# Nanobody substitutions against molybdenum cofactor guanylyltransferase

The target is molybdenum cofactor guanylyltransferase from Pseudomonadota: MTKQLQLTALILAGGRGMRMGGVDKGLVALQHQRLVEHVLTRVRPQVDQIIISANRSLTQYQDYGYPVLQDQLEGFQGPLSGINEGLKHCTTDWLLVAPCDSPALPTDLASRLGQAIEQQQSRAAIAHDGRYLQPAFSLLHRELQPSLQAYLNAGGRKLGQWLHQQNPSIVDFSDQPDSFINLNSPEQLAQFQLQLKSPSE

The starting nanobody, numbered sequentially along its chain: QLQLVESGGGLVQAGGSMRLSCAASGSIRHQVMGWHRQAPGKQRELVAAIWAELLIYDDSVKGRFTISRDNTKNTVYLQMNSLKVEDTAVYYCARIPFASGGAKYWGQGTQVTVSS

Modelled complex:
Amino acid sequence: MTKQLQLTALILAGGRGMRMGGVDKGLVALQHQRLVEHVLTRVRPQVDQIIISANRSLTQYQDYGYPVLQDQLEGFQGPLSGINEGLKHCTTDWLLVAPCDSPALPTDLASRLGQAIEQQQSRAAIAHDGRYLQPAFSLLHRELQPSLQAYLNAGGRKLGQWLHQQNPSIVDFSDQPDSFINLNSPEQLAQFQLQLKSPSE
Amino acid sequence: QLQLVESGGGLVQAGGSMRLSCAASGSIRHQVMGWHRQAPGKQRELVAAIWAELLIYDDSVKGRFTISRDNTKNTVYLQMNSLKVEDTAVYYCARIPFASGGAKYWGQGTQVTVSS
């Protein structure tokens, strides 16, 4: 009954990481695979095309065989610049946004966001993990690109704020909150390992 | 509340194989699940964990042990091959909370004894 949307996934790997030692978090390894490889494995079955947004380590990201986009706005420290470039260059009407550092992201992310888009006739959908909105897990119609460009030109830099202005569908993923865990640094990866090893009740 | 029951332990000769099971009272589909073990006189230590498709192993068991799960049966498995006397311990299944919060849940444990 529901019409299947044609989707491009934009994997956000553009964070600088300079503040915490310059580590490219998409290239941090967990059990012999980089975080971005886990993300790509989980996203690939959900979409028709994949684009990686990255501003460094370009050769390494290009080796995965997907187009790599650099953003055009130097000095930005958020995802909006990469999303703007993704909306400009995607060949599908819909862009699925996902971060490179959430290796257990939902395998039903695209389908559940797309269902809400169809039922509510919205141009944007955002995941909610049961505690917080997750703006970096979103589905966006490409016609939003001029609005994003205008927001950036006016000095806006907050993804959540811009998305709110688009009257998005909010989609409940509280059945799988741990799917939204991100591993943003080597320290968080080490803390994750310590939590796994803890004998505490 | 999630309850965990381990089974499959027992006596096995060194070099042998054994499979442990952990039956959960509710869904484990999106949970971080793991196996720990406690040898006599030692602290409980992580053996393996499973988080989505991510499989995490202690170095002492890599290549010999395999963690898996069946979400339709709400069961976590630990396949143990090439067993050594040093693997002798009580093995515990665990649900490991992270962003979801809540308590870490443990089973009652199952004894594995590896004889030479």
């Amino acid at each position: 009954m529901t019409k299947q949307l044609q989707l491009t996934a934009l994997i956000l790997a553009g964070g600088r990481g300079m503040r915490m030692g310059g580590v490219d978090k998409g290239l941090v390894a967990l059990q012999h695979q980089r975080l971005v490889e886990h993300v790509l494995t989980r996203v690939r079955p959900q979409v028709d095309q994949i684009i990686i947004s990255a501003n460094r380590s370009l050769t390494q990201y290009q080796d995965y065989g997907y187009p790599v986009l650099q953003d055009q706005l130097e000095g930005f420290q958020g995802p909006l610049s990469g999303i703007n470039e993704g909306l400009k260059h995607c060949t599908t009407d819909w862009l699925l946004v996902a971060p490179c550092d959430s290796p257990a992201l939902p395998t039903d992310l695209a389908s559940r966001l797309g269902q809400a888009i169809e039922q509510q006739q919205s141009r944007a959908a955002i995941a909610h993990d049961g505690r917080y909105l997750q703006p970096a897990f979103s589905l966006l119609h490409r016609e939003l690109q001029p609005s994003l460009q205008a927001y950036l030109n006016a000095g806006g830099r907050k993804l959540g704020q811009w998305l709110h202005q688009q009257n998005p569908s909010i989609v409940d993923f509280s059945d799988q909150p741990d799917s939204f865990i991100n591993l943003n640094s080597p320290e968080q990866l080490a803390q994750f390992q310590l939590q796994l090893k803890s004998p505490s009740e | 509340q999630l309850q965990l029951v381990e089974s499959g332990g027992g006596l096995v000769q060194a070099g042998g194989s054994m499979r442990l099971s952990c039956a959960a009272s509710g869904s484990i589909r999106h949970q971080v699940m793991g196996w720990h073990r406690q040898a006599p006189g030692k602290q409980r230590e992580l053996v393996a964990a499973i988080w989505a498709e991510l499989l995490i192993y202690d170095d002492s068991v890599k290549g010999r042990f395999t963690i898996s799960r069946d979400n339709t049966k709400n069961t976590v498995y630990l396949q143990m091959n090439s067993l050594k006397v040093e693997d002798t311990a009580v093995y515990y299944c665990a649900r490991i909370p992270f962003a979801s919060g809540g308590a870490k849940y443990w089973g009652q444990g199952t004894q594995v004894t590896v004889s030479s």

All structures and binding outcomes here are computed predictions, so experiments could show something different.

## The CDR1 and CDR2 contacts

The first step, glutamine in place of the binder's His30, likely disfavors complex formation, going by the prediction. This CDR1 histidine rests against the target's Gln176, whereas the glutamine variant cannot be placed reliably. The ring may offer packing that a flexible amide does not, and His30 stays.

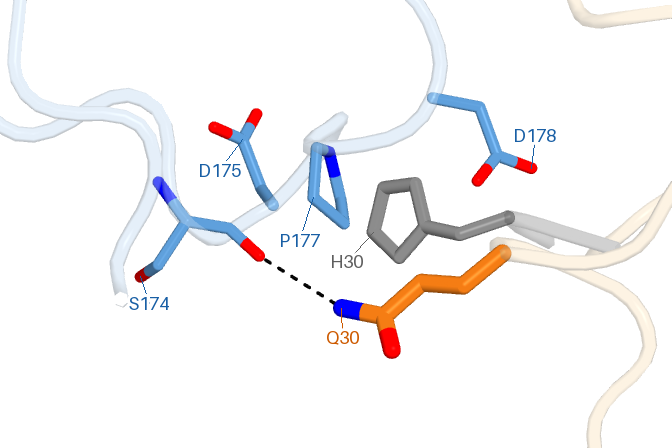
Glutamine (orange) in place of His30 (gray), with the old binder laid onto the new pose and target residues Ser174, Asp175, Pro177 and Asp178 in blue. Dashes in these pictures mark polar contacts in a single prediction; the text counts only contacts that most of the models share.

For the binder carrying aspartate in place of Leu54, predicted association is disfavored relative to the starting design. This CDR2 leucine lies against the target's Leu30, His38 and Pro103. Aspartate yields no dependable pose, plausibly because a charge would have to shed water against a largely nonpolar patch.

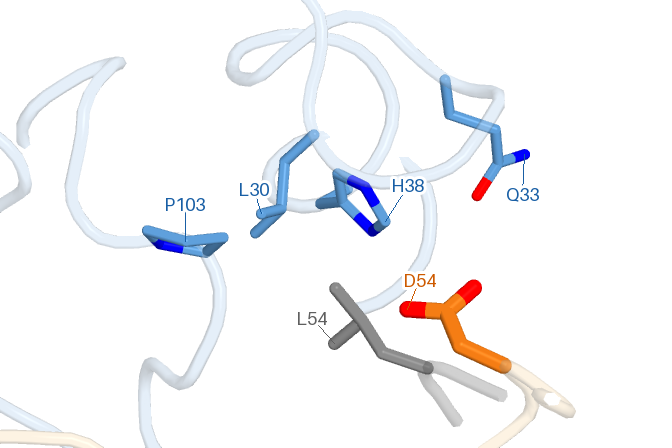
Aspartate in place of Leu54, near target residues Leu30, Gln33, His38 and Pro103.

Binding with glutamine in place of Glu53 is predicted to be about the same. The CDR2 glutamate forms a salt bridge with the target's Arg42. Glutamine instead packs against and hydrogen-bonds to that arginine, and also bonds to the backbone of target Pro103. These contacts seem to offset the lost charge pairing, but Glu53 is kept.

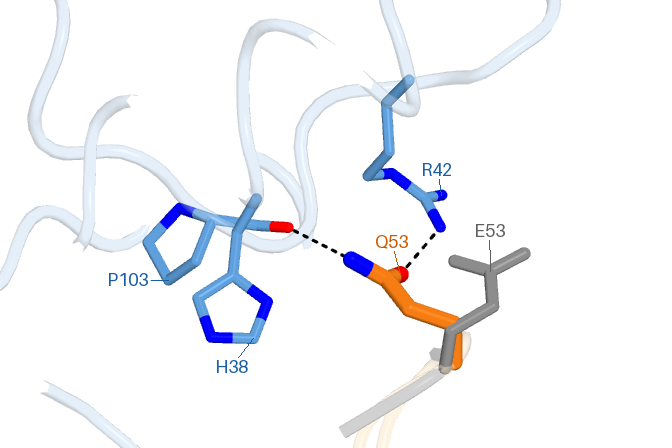
Glutamine in place of Glu53, near target residues His38, Arg42 and Pro103.

## Around the target's Phe192 helix and Pro103 loop

My guess from the modelling is that leucine in place of Phe98 strengthens binding. In CDR3, phenylalanine touches the target's Ile181, Phe192, Gln195 and Leu196, and leucine keeps all but Leu196. The contacts alone do not explain the gain, though a smaller hydrophobic group may fit more comfortably. The Leu98 variant becomes the best design so far.

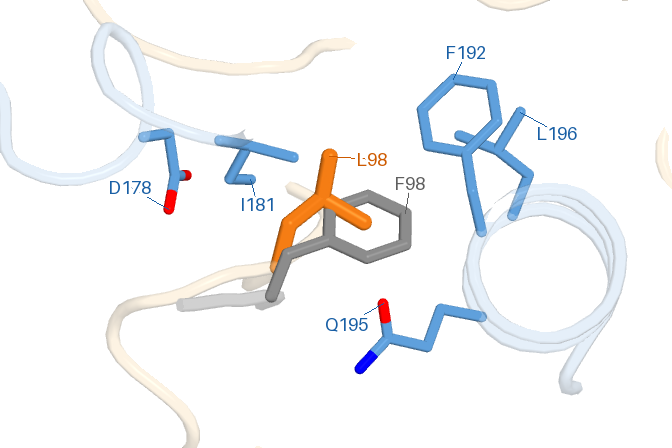
Leucine in place of Phe98, near target residues Asp178, Ile181, Phe192, Gln195 and Leu196.

Checked in silico, glutamine in place of Leu54 looks like a major downgrade. Leucine's packing against the target's Leu30, His38 and Pro103 gives way to an uncertain pose. Since a neutral amide loses as well as aspartate, I read the problem as polarity in general, beyond charge alone.

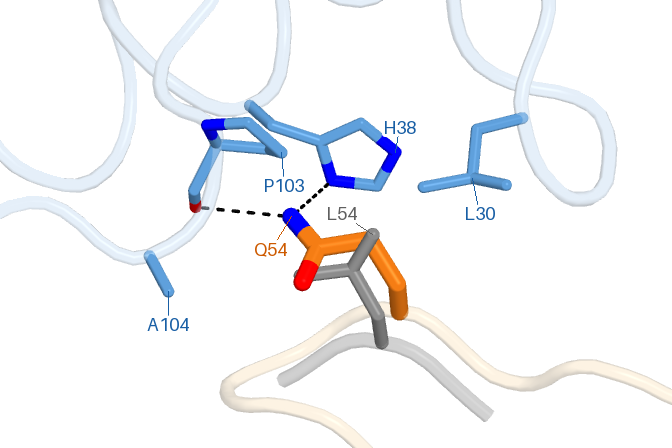
Glutamine in place of Leu54, near target residues Leu30, His38, Pro103 and Ala104.

Swap in glutamine in place of Ile56 and the nanobody ends up a weaker binder in the prediction. This CDR2 isoleucine contacts the target's Gln31 and Leu196. Glutamine keeps Leu196 and trades Gln31 for a hydrogen bond to target Gln193. Elsewhere, the binder's His30 gains a hydrogen bond to target Gln176, while its Leu54 and Ala99 reach target Gln31 and Pro177, respectively. Apparently these additions cannot replace isoleucine's nonpolar fit.

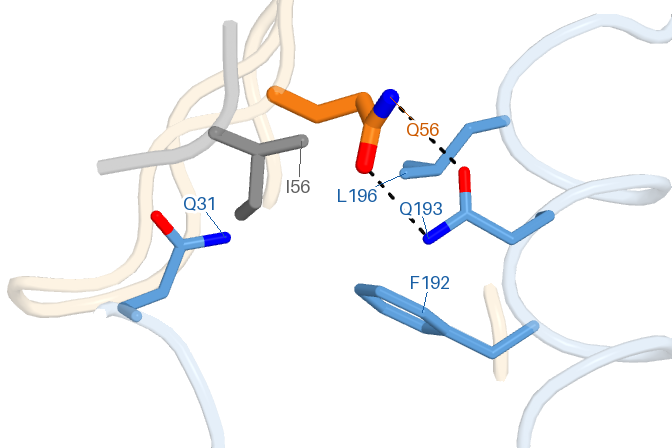
Glutamine in place of Ile56, near target residues Gln31, Phe192, Gln193 and Leu196.

Phenylalanine in place of Ala49 is expected to disfavor complex formation strongly. The CDR2 alanine only grazes the target's Leu196, and with phenylalanine no convincing pose emerges. A light contact need not mean spare room, and the ring probably crowds the target helix or neighboring binder residues.

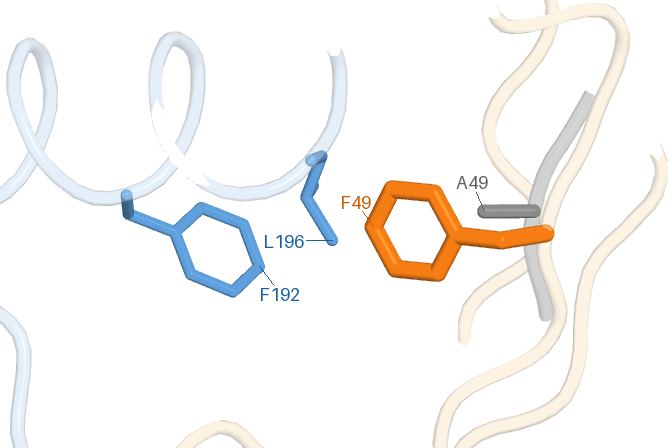
Phenylalanine in place of Ala49, near target residues Phe192 and Leu196.

For the binder carrying arginine in place of Leu98, modelled association is heavily disfavored relative to the best design so far. Leucine sits against the target's Ile181, Phe192 and Gln195, while the arginine variant has no trustworthy placement. A long, charged side chain presumably suits this mostly hydrophobic surface poorly.

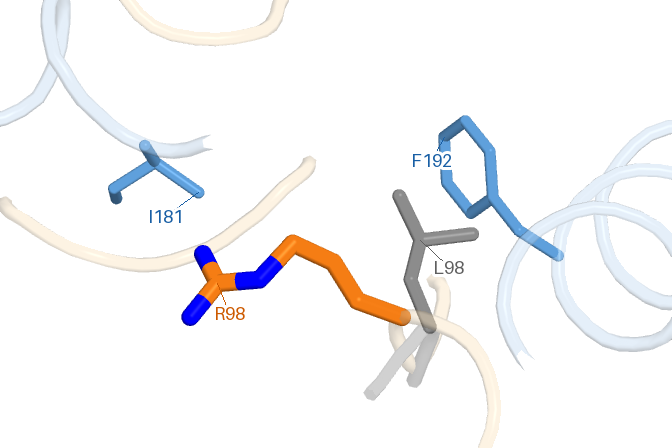
Arginine in place of Leu98, with the old binder laid onto the new pose, near target residues Ile181 and Phe192.

Computed binding with arginine in place of Ile56 is far weaker. Isoleucine's contacts with the target's Gln31 and Leu196 give way to a pose too uncertain to interpret. Taken with the glutamine result, this suggests that polarity is costly here, and added charge and length more so.

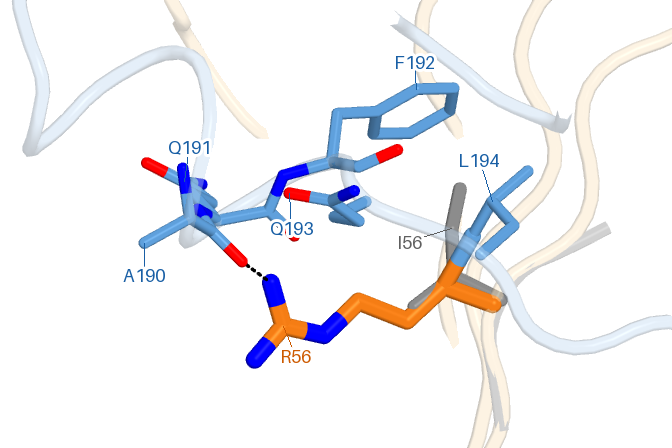
Arginine in place of Ile56, with the old binder laid onto the new pose, near target residues Ala190 through Leu194.

My reading of the prediction is that tyrosine in place of Ala52 weakens binding sharply. The CDR2 alanine meets the target's Ala104. Tyrosine keeps that contact, leans on target Arg42 and hydrogen-bonds to target Ser179, but the binder's Trp51 loses its packing against target Pro103. The extra bulk may pry the neighboring tryptophan out of its seat.

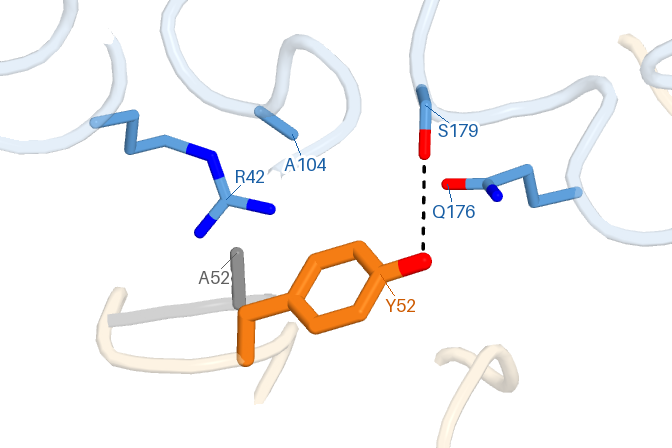
Tyrosine in place of Ala52, near target residues Arg42, Ala104, Gln176 and Ser179.

In silico, tyrosine in place of Ile56 looks like a downgrade. The ring keeps the target's Leu196, gives up Gln31, and adds packing and a hydrogen bond with Lys197. The binder's Ser100 also gains a backbone hydrogen bond to target Arg131. Those gains do not explain the loss, but glutamine, arginine and tyrosine all reach farther than isoleucine and end in polar groups. A compact hydrocarbon seems preferred, and Ile56 stays.

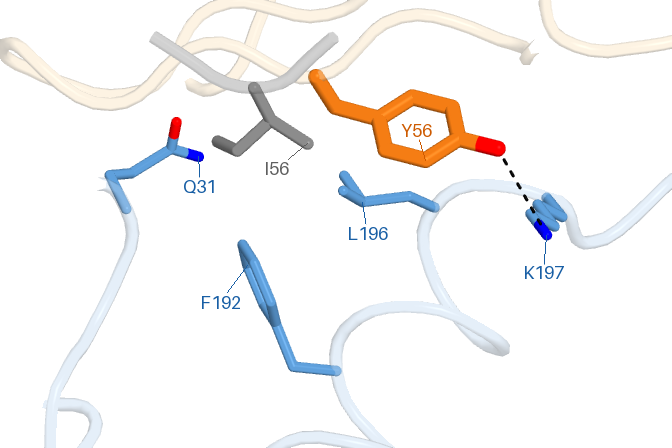
Tyrosine in place of Ile56, near target residues Gln31, Phe192, Leu196 and Lys197.

Put histidine in place of Leu98 and the nanobody ends up a much weaker binder, as modelled. Leucine's fit against the target's Ile181, Phe192 and Gln195 is replaced by no well-defined arrangement. The larger phenylalanine does pack here, so histidine's polarity is a likelier cause than its size.

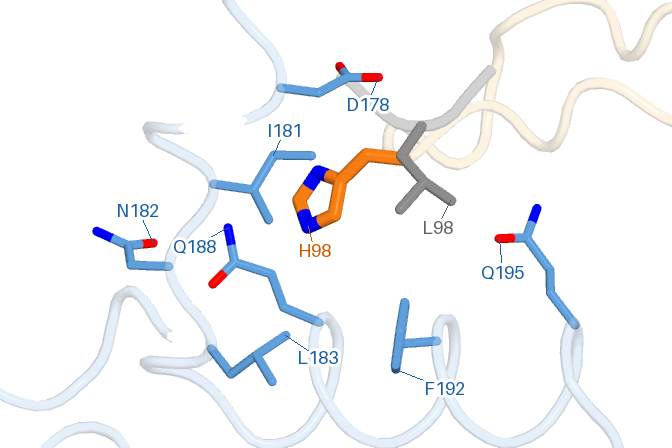
Histidine in place of Leu98, near target residues including Ile181, Leu183, Phe192 and Gln195.

## CDR3 and the target's loops

Serine in place of Pro97 likely favors complex formation, according to the calculation. The CDR3 proline just brushes the target's Gln195, and serine touches target Asp178 as lightly. The gains appear elsewhere: binder Val32 meets target Asp178, binder Ala99 meets target Pro177, and binder Lys104 forms a backbone-to-backbone hydrogen bond with target Ser200. Removing proline's rigid ring may let the loop settle better. Ser97 joins Leu98 in the best design so far.

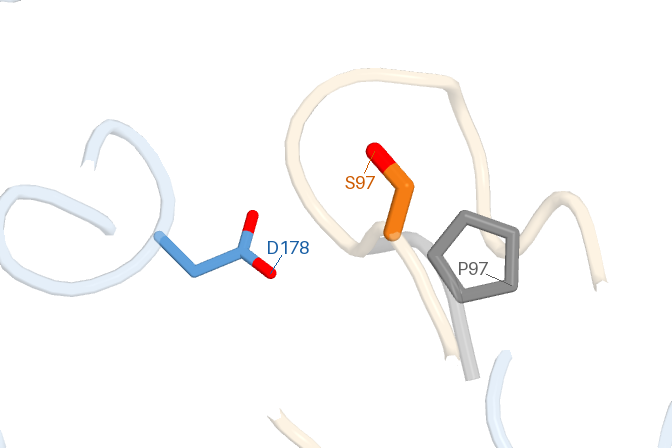
Serine in place of Pro97, near target residue Asp178.

For the binder carrying valine in place of Gly102, predicted association is strongly disfavored relative to the best design so far. This CDR3 glycine only skims the target's Gln195 and Ser200, yet valine leaves the pose unresolved. Such faint contacts explain little, but the loop may need glycine's small size or backbone freedom.

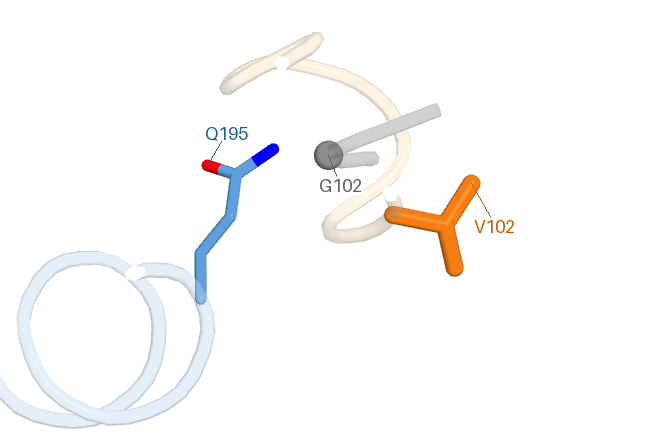
Valine in place of Gly102, near target residue Gln195.

Binding with isoleucine in place of Leu54 is predicted to be stronger. Back in CDR2, isoleucine retains leucine's contacts with the target's Leu30, His38 and Pro103 and adds Gln31. Unlike aspartate and glutamine, it stays nonpolar, and branching nearer the backbone may match this patch more closely. This substitution is carried forward too.

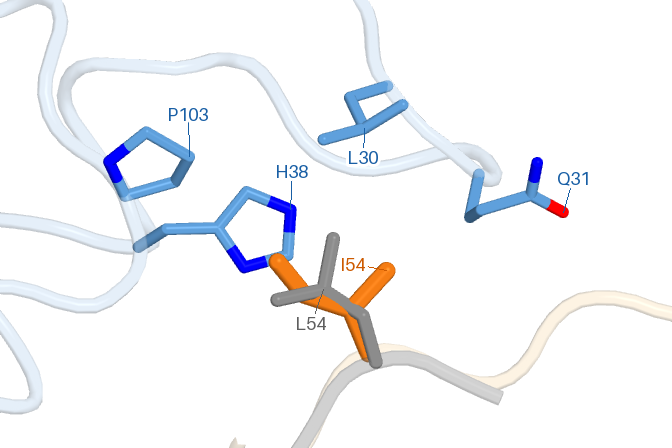
Isoleucine in place of Leu54, near target residues Leu30, Gln31, His38 and Pro103.

## Charged residues around the rim

My guess from the modelling is that glutamate in place of Arg29 leaves binding essentially unchanged. Neither side chain makes a lasting target contact from this CDR1 position, which probably explains why reversing the charge matters so little. Arg29 is retained.

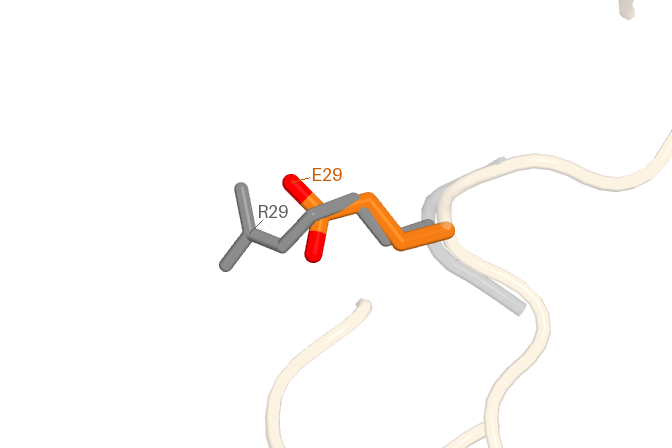
Glutamate in place of Arg29, with no target residue close enough to draw.

Checked in silico, aspartate in place of Lys104 looks like a severe downgrade. The CDR3 lysine hydrogen-bonds to the backbone of the target's Gln195 and Ser198 and lies against Ser200. Aspartate keeps only a glancing touch on Ser200, while the binder's Val32 and Ile54 lose target Asp178 and Gln31, respectively. A short carboxylate cannot donate hydrogen bonds to backbone carbonyls, so this step may release an anchor for the wider interface.

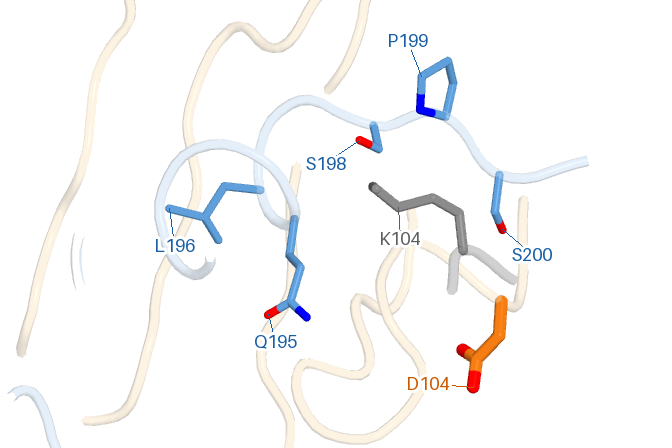
Aspartate in place of Lys104, near target residues Gln195, Leu196, Ser198, Pro199 and Ser200.

## The whole interface

The best design overall carries isoleucine in place of Leu54, serine in place of Pro97 and leucine in place of Phe98. It is predicted to bind far better than the start, with a confidently modelled interface.

Its sequence: QLQLVESGGGLVQAGGSMRLSCAASGSIRHQVMGWHRQAPGKQRELVAAIWAEILIYDDSVKGRFTISRDNTKNTVYLQMNSLKVEDTAVYYCARISLASGGAKYWGQGTQVTVSS

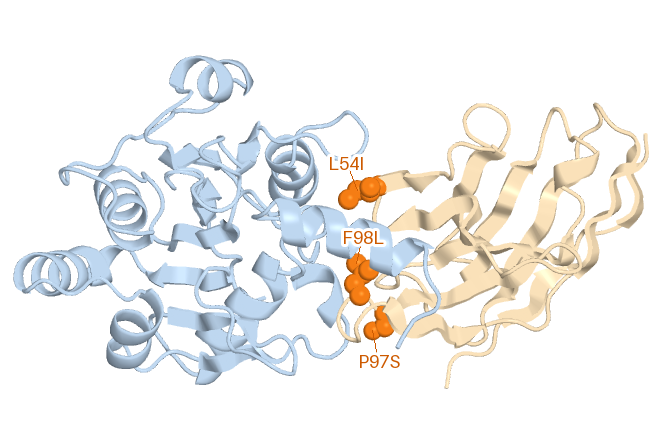
The whole final complex, with the target pale blue, the binder pale orange and the side chains that differ from the start as orange spheres.

For this target, the predictions favor closely fitted hydrophobic side chains. The binder's Trp51, never varied here, spans the target's Pro103, Ala104, Ile181, Leu183 and Phe192. Around it, branched aliphatic residues do best: Ile54 against target Leu30 and Pro103, Ile56 against target Phe192 and Leu196, and Leu98 against target Ile181 and Phe192. The binder's His36, Leu46, Ala49 and Ile96 also gather around target Leu196.

Among the binder's polar positions, the predictions favor lysine at 104 for reaching the target backbone, accept glutamate or glutamine at 53 opposite target Arg42, and prefer serine to proline at 97. They argue against polar or charged groups at 54, 56 and 98, aspartate at 104, and extra bulk at Ala49, Ala52 and Gly102. New hydrogen bonds do not appear to pay for disturbed hydrophobic packing.